Biochemist: The target is a YchJ family metal-binding protein from Limnobaculum zhutongyuii.

Target sequence: MPVIYRARLHIAHSFEHTQWLGLNIVATTEQGNESYVEFVAKYLDTQTQQQHSLHERSHFIKLHGSWYYTSGIKPQVGRNELCPCGSMKKYKKCCGK

Starting minibinder: ENFLKFIIIALIYAGLKIIENNKLSKEAMYSMVRQNKEILEENKDEFSEEEYEQMKKLIEAMEKIIEKQ

Co-folded model of the target and the binder:
């Protein structure tokens, strides 16, 4: 069984044209030389005041002691499911628009 | 333990995907790249030399992509 590791991190904000609003780590697994990280990153375009989100499950492989990113997919989320960003809102009313 | 390293790598690749989607102004894109560079440098001890150089090259590529847009 893969090991699933969940954590929440706060990324330092800066007052520039982009402002990170949060990063939610939905799930992680690590199996030998292979790892997956599923996350939702939210950010604000301060000029337009538009909020954006990116939901990705990233894949990594370890070669010769170093980790490499190989791919990322957008996970499927049902419209009425809880948003993976951690807001406790339905997806369709949060990151799914 | 590689947790922090994976989060930073994922954040930098998230930045690349956001830039390729081209929905932010150039100024906002450069701001995001600058923040990612700062995060990488503040945590470089979490990376092997090869991993660190890989991330630096990715950040440089991001800047070139923005410049061409």
């Amino acid at each position: 069984m893969p090991v699933i590791y969940r954590a929440r991190l706060h990324i330092a904000h800066s007052f520039e044209h982009t402002q990170w609003l949060g990063l939610n780590i939905v799930a992680t697994t690590e199996q030998g030389n292979e790892s997956y990280v599923e996350f939702v990153a939210k950010y604000l375009d301060t000029q337009t005041q538009q909020q954006h989100s990116l939901h990705e499950r990233s894949h990594f492989i370890k070669l010769h002691g170093s980790w490499y990113y190989t791919s990322g997919i957008k996970p499927q989320v049902g419209r009425n499911e809880l948003c993976p960003c951690g807001s406790m809102k339905k997806y369709k009313k949060c990151c799914g628009k | 333990e590689n947790f922090l390293k994976f989060i930073i790598i994922a954040l930098i690749y998230a930045g690349l995907k956001i830039i390729e989607n081209n929905k932010l102004s150039k100024e906002a894109m450069y701001s995001m790249v600058r923040q990612n560079k700062e995060i990488l440098e503040e945590n470089k001890d979490e990376f092997s030399e090869e991993e660190y150089e890989q991330m630096k090259k990715l950040i440089e590529a991001m800047e070139k992509i923005i410049e061409k847009q």

Structural biologist: The structures are models, and every effect on binding is a computed estimate that no experiment has tested.

Biochemist: What does F6L do in the binder's first helix?

Structural biologist: It outperforms the starting design in silico by a wide margin. The phenylalanine lies against target S35, V37 and W67; leucine keeps W67 and trades the others for F60. Nearby, binder L11 moves from target W20 to L23 and F39. The smaller hydrophobic side chain may let the helix settle better. F6L is carried forward.

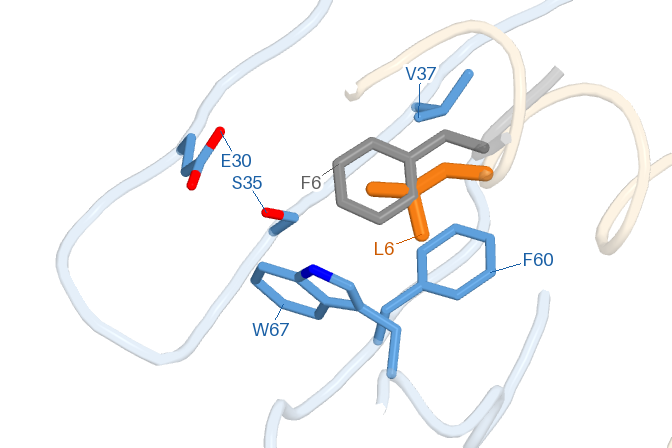
F6L, with the old side chain in gray, the new one in orange, and target E30, S35, V37, F60 and W67 in blue. Here and below, any dashes link polar atoms that lie close in one sampled model; some don't hold up in repeat predictions, and the text doesn't count them.

Biochemist: And K17R, further along that helix?

Structural biologist: That ranks higher and joins the running best. Arginine keeps the lysine's salt bridge to target E56 and hydrogen bond to Y69, but drops a bond to the G72 backbone. Its broad guanidinium group may bridge those partners more comfortably. Binder S25 also gains hydrogen bonds to target D45, which could contribute.

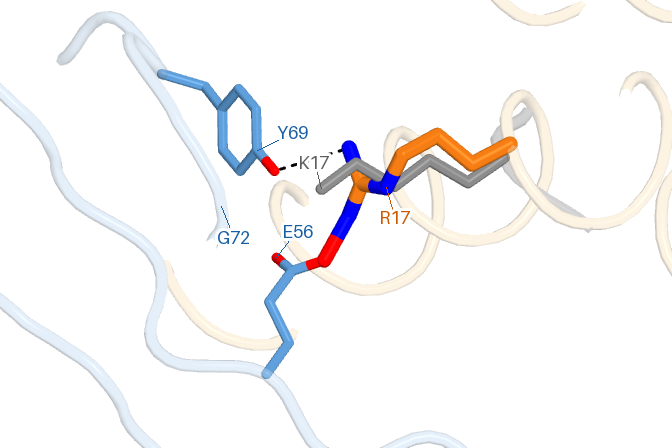
K17R with target E56, Y69 and G72.

Biochemist: How about I7L in the first helix with E27K in the second?

Structural biologist: The mutant ranks about level with the running best and is not kept. Leucine adds target L23 and F39 to the isoleucine's contact with I25, while position 27 stays against target H17 and Q47 despite the charge reversal. The extra hydrophobic contact brings no evident gain.

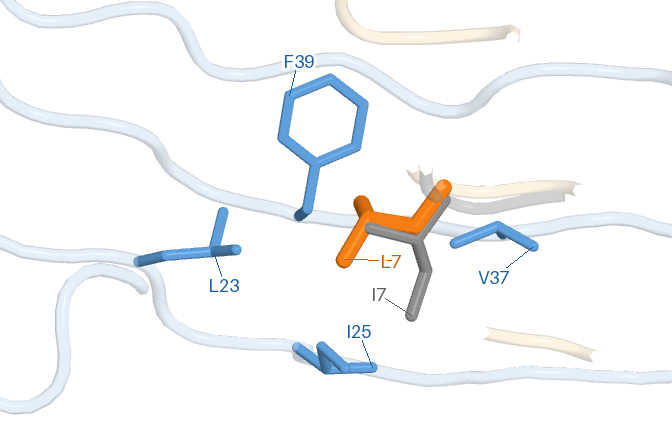
I7L with target L23, I25, V37 and F39.

Biochemist: What about I18F, late in the first helix, with E27Q?

Structural biologist: Together they are computed to be strongly unfavorable. Phenylalanine reaches beyond target Y43 to H52, S53 and L54, and the glutamine adds a hydrogen bond to target Q47. However, binder loop residues L24 and S25 lose contacts with target Y43, D45 and Q47. The ring may crowd that loop, though neither substitution is tested alone.

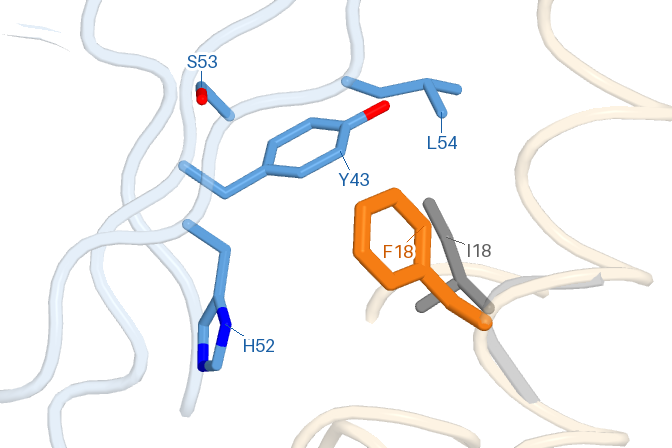
I18F with target Y43, H52, S53 and L54.

Biochemist: Suppose it is I18V, with E51N in the third helix?

Structural biologist: This also ranks far lower. Valine still touches target Y43. Asparagine keeps the glutamate's hydrogen bond to the target W67 backbone but loses S66, and binder S25 gives up a bond to target D45. Shortening either side chain could loosen the fit.

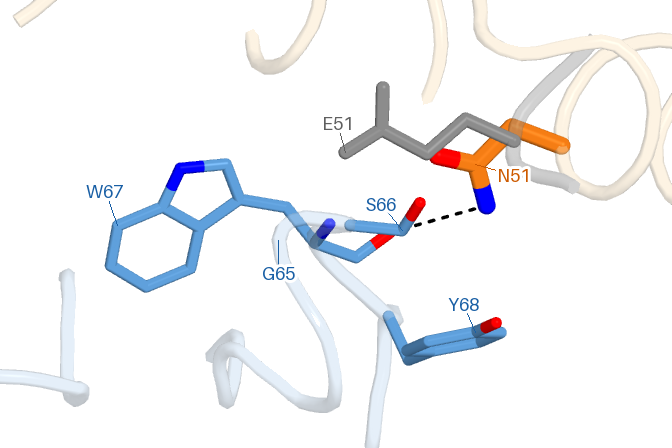
E51N with target G65, S66, W67 and Y68.

Biochemist: What comes of combining L11N, Q35N and S48A?

Structural biologist: The mutant underperforms badly in silico, and no reliable bound arrangement emerges. In the running best, binder L11 rests on target F39, Q35 in the second helix hydrogen-bonds to target W20 and the T18 backbone, and loop residue S48 bonds to target S66. Making the first polar, shortening the second and removing the third's hydroxyl could each do harm.

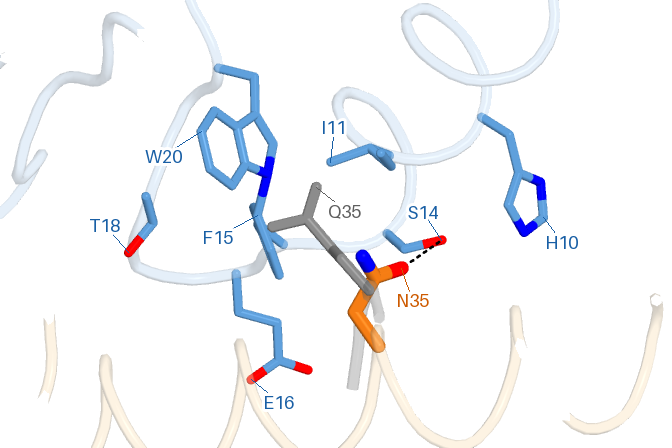
Q35N with target H10, I11, S14, F15, E16, T18 and W20.

Biochemist: And I7L and E27K again, now with I39M in the second helix?

Structural biologist: This combination ranks higher, and all three substitutions are carried forward. L7 touches target I25 and F39, K27 stays by target H17 and Q47, and binder F3 gains target I25. Since the pair alone was neutral, I39M appears to make the difference in this background. Neither residue at 39 holds a consistent target contact here, so the contacts leave the gain unexplained.

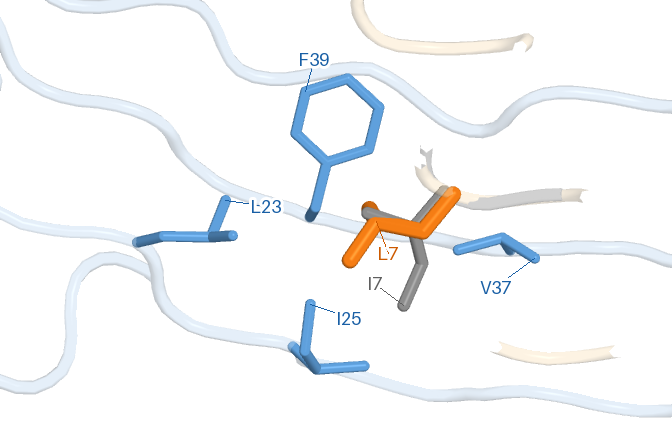
I7L with target L23, I25, V37 and F39.

Biochemist: How does L6V with R17V fare?

Structural biologist: It ranks far below the running best, and the prediction cannot place it with confidence. Valine has less reach than binder L6 toward target F60 and W67, and cannot replace binder R17's bonds to target E56 and Y69. It also favors helices less. Either substitution might be responsible.

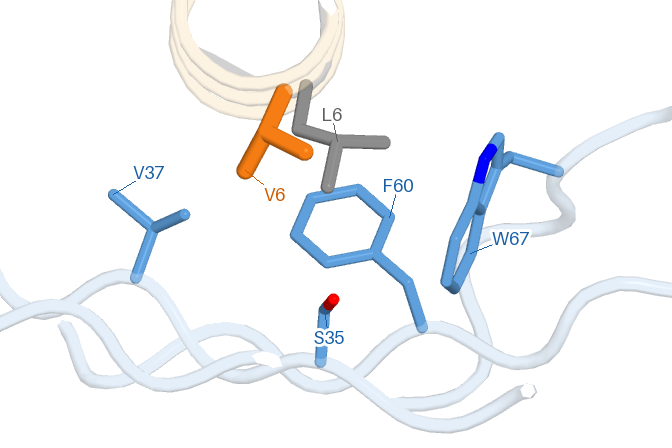
L6V, laid onto the earlier design's pose, with target S35, V37, F60 and W67.

Biochemist: What about L6M alone?

Structural biologist: It is computed to be unfavorable. Methionine keeps target F60 and W67 and adds S35, but binder N2 loses its hydrogen bond to target E30. Leucine's compact branched shape probably suits this aromatic patch better than a longer, flexible chain.

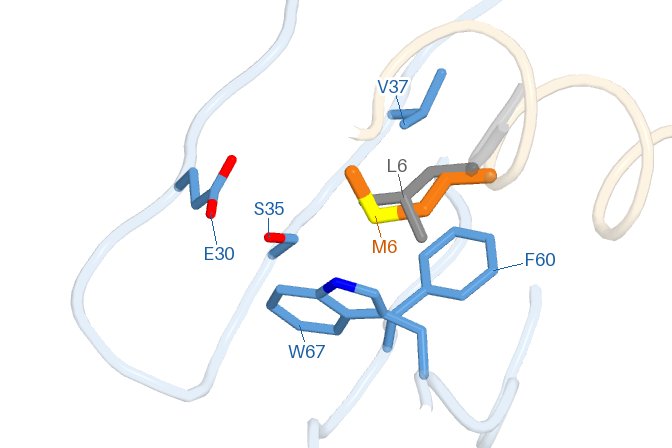
L6M with target E30, S35, V37, F60 and W67.

Biochemist: Staying in the first helix, what do N2H and Y13G do?

Structural biologist: The pair underperforms heavily in silico. Histidine stays against target W67 but lacks the asparagine's hydrogen bond to E30. Glycine only grazes target Y69, where the tyrosine made firm contact, and may also destabilize the helix. Their shares of the loss cannot be separated.

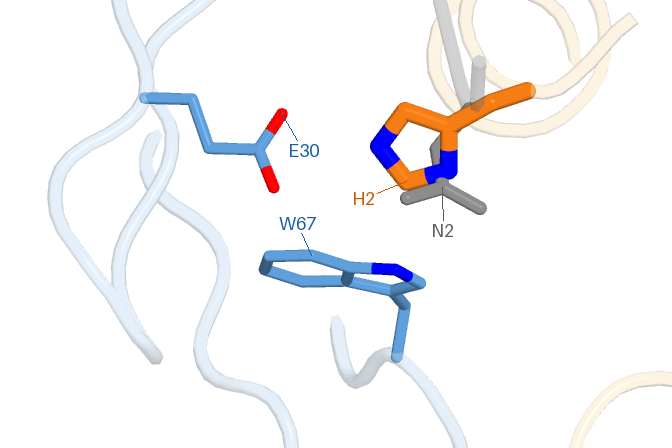
N2H with target E30 and W67.

Biochemist: And Y13I, with E38R and D45S in the second helix?

Structural biologist: That ranks much lower. Isoleucine touches target F39 and F60 as well as Y69, but the binder shifts, and its N2, F3 and L6 lose target E30, T28 and F60, respectively. The new arginine just brushes target H13, and binder position 45 has no lasting contact either way. Both mutants lacking the tyrosine suggest it helps seat the helix, but both carry other changes.

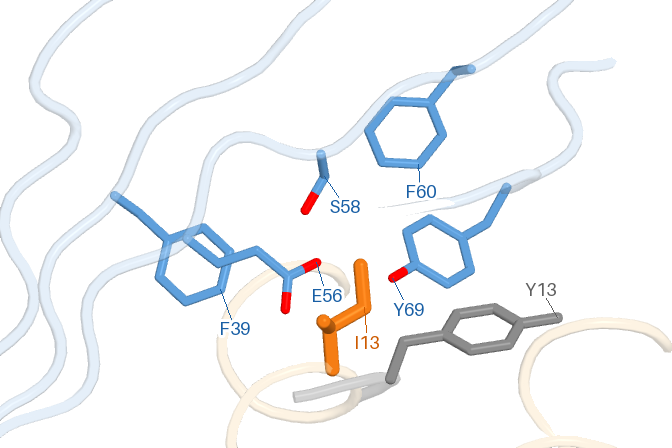
Y13I with target F39, E56, S58, F60 and Y69.

Biochemist: What happens with A28E in the second helix and E50H in the third?

Structural biologist: They are computed to be very unfavorable, leaving no dependable model of the complex. Binder A28 sits close against target H17 and D45, with its backbone bonded to T18. Glutamate would bring bulk and negative charge beside that aspartate, a plausible cause, although replacing binder E50, which rests on target Y68, may matter too.

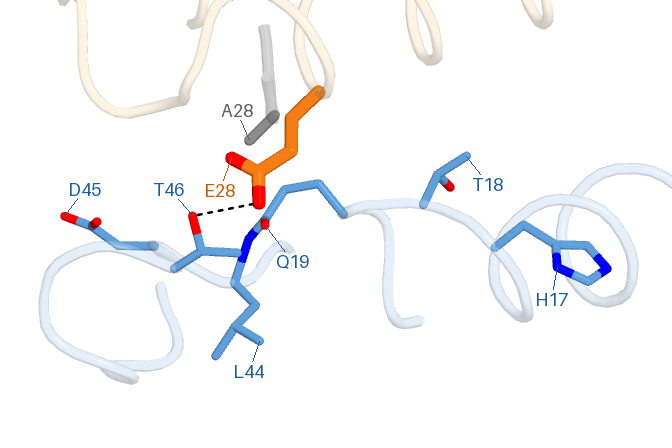
A28E with target H17, T18, Q19, L44, D45 and T46.

Biochemist: How about E38A with S48T?

Structural biologist: This mutant outperforms the running best in silico and replaces it. Threonine preserves the serine's hydrogen bond to target S66, and position 38 has no persistent target contact before or after. Binder N2 gains contact with target E30 while binder L7 loses target F39. Alanine may stabilize the helix, or threonine the loop, but the contacts offer no clear explanation.

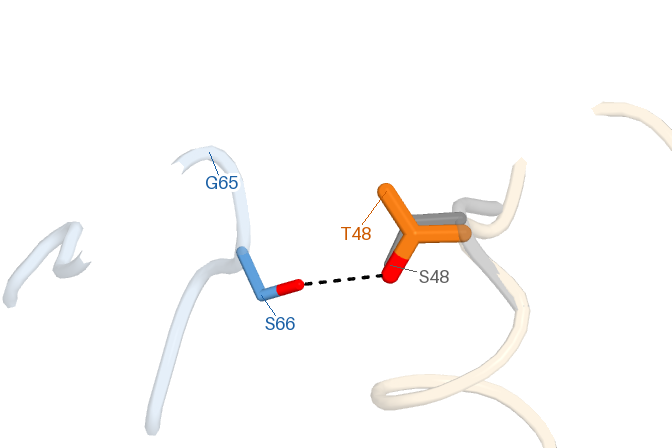
S48T with target G65 and S66.

Biochemist: Does Q54R in the third helix change anything?

Structural biologist: The ranking is essentially unchanged, so Q54 stays. Arginine keeps the contact with target Y68 and adds a hydrogen bond to the W67 backbone. Losses elsewhere, including binder L11 from target L23 and binder E50 from target S66, may offset it.

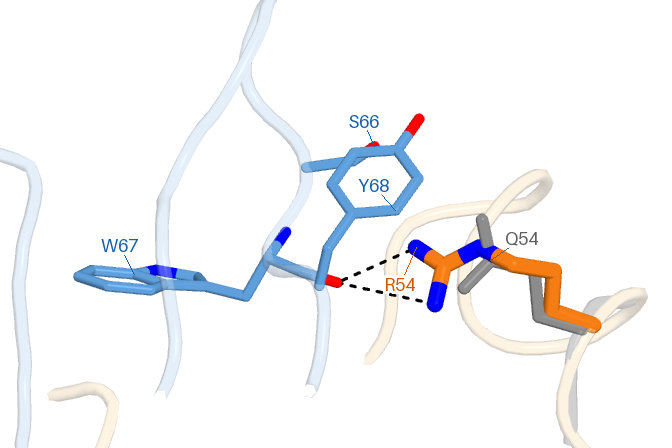
Q54R with target S66, W67 and Y68.

Biochemist: What of A28G with Q35D?

Structural biologist: They rank far lower. Glycine keeps the backbone bond to target T18 but loses the alanine's contacts with H17 and D45. Aspartate hardly reaches target T18 and W20, forfeiting the glutamine's hydrogen bonds, and brings negative charge near target E16. As with the earlier asparagine, length may matter at 35, though neither substitution is isolated.

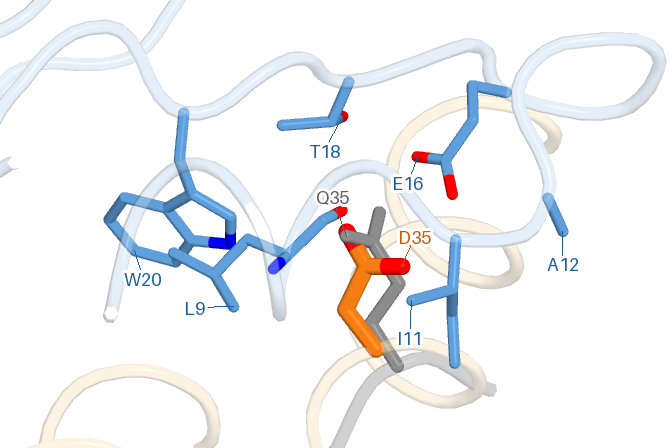
Q35D with target L9, I11, A12, E16, T18 and W20.

Biochemist: And I9M, back in the first helix?

Structural biologist: It is computed to be about neutral and is not adopted. Methionine lies against target F60 as isoleucine does, and binder A10 picks up F60 too. Either hydrophobic side chain seems adequate.

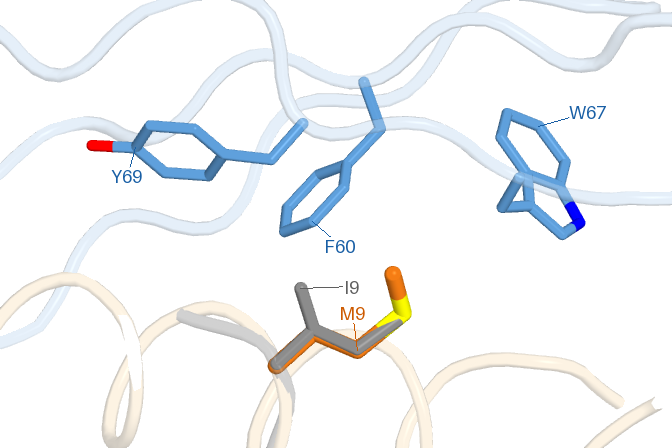
I9M with target F60, W67 and Y69.

Biochemist: What about N22G, in the loop after that helix?

Structural biologist: It ranks about the same, so the running best stands. Neither residue engages the target consistently, which may explain the tolerance, although binder N2 and L24 lose contact with target E30 and H52, respectively.

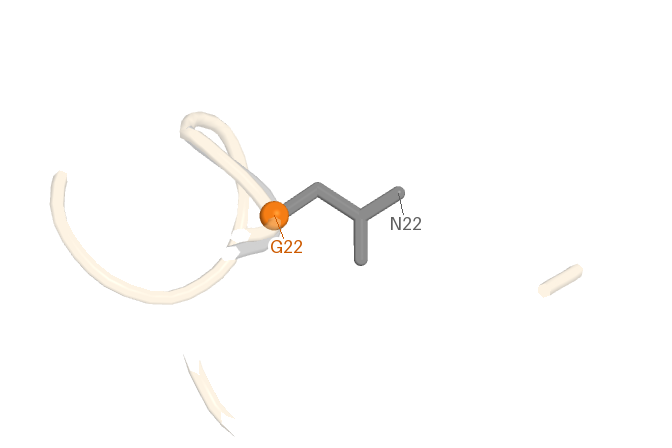
N22G, with no target residue close enough to be drawn.

Biochemist: Which design is best overall?

Structural biologist: The one carrying F6L, I7L, K17R, E27K, E38A, I39M and S48T. It ranks far higher than the start, with a confidently predicted interface.

Final sequence: ENFLKLLIIALIYAGLRIIENNKLSKKAMYSMVRQNKAMLEENKDEFTEEEYEQMKKLIEAMEKIIEKQ

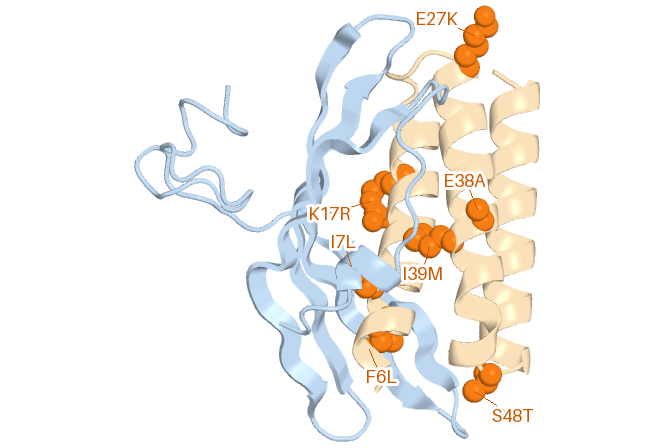
The final complex, with the target in pale blue, the binder in pale orange, and side chains that differ from the start as orange spheres.

Biochemist: So what does this target want from a binder?

Structural biologist: The predictions favor a hydrophobic first helix, with binder F3, L6, L7, I9, A10 and L11 covering target L23, I25, F39, F60 and W67. The clearest preferences are leucine at binder position 6, over phenylalanine or methionine, and arginine at 17, over lysine, to engage target E56 and Y69.

Evidence from combined substitutions is less certain. It favors keeping binder Y13 against target Y69, I18 against target Y43, and a small alanine at 28 beside target H17 and D45. Polar partners complete the modeled interface: binder N2 with target E30, S25 with target D45, Q35 with target T18 and W20, a hydroxyl at 48 with target S66, and E51 with the target W67 backbone. Methionine at binder 39, touching target L9 in the final model, appears helpful, while positions 9, 22 and 54 tolerate the changes tried.

The predictions argue against resizing binder residues 18 and 28, shortening 35, or removing the hydrophobic side chains at 11 and 13. Extra contacts alone do not raise predicted affinity, especially when neighboring residues lose theirs.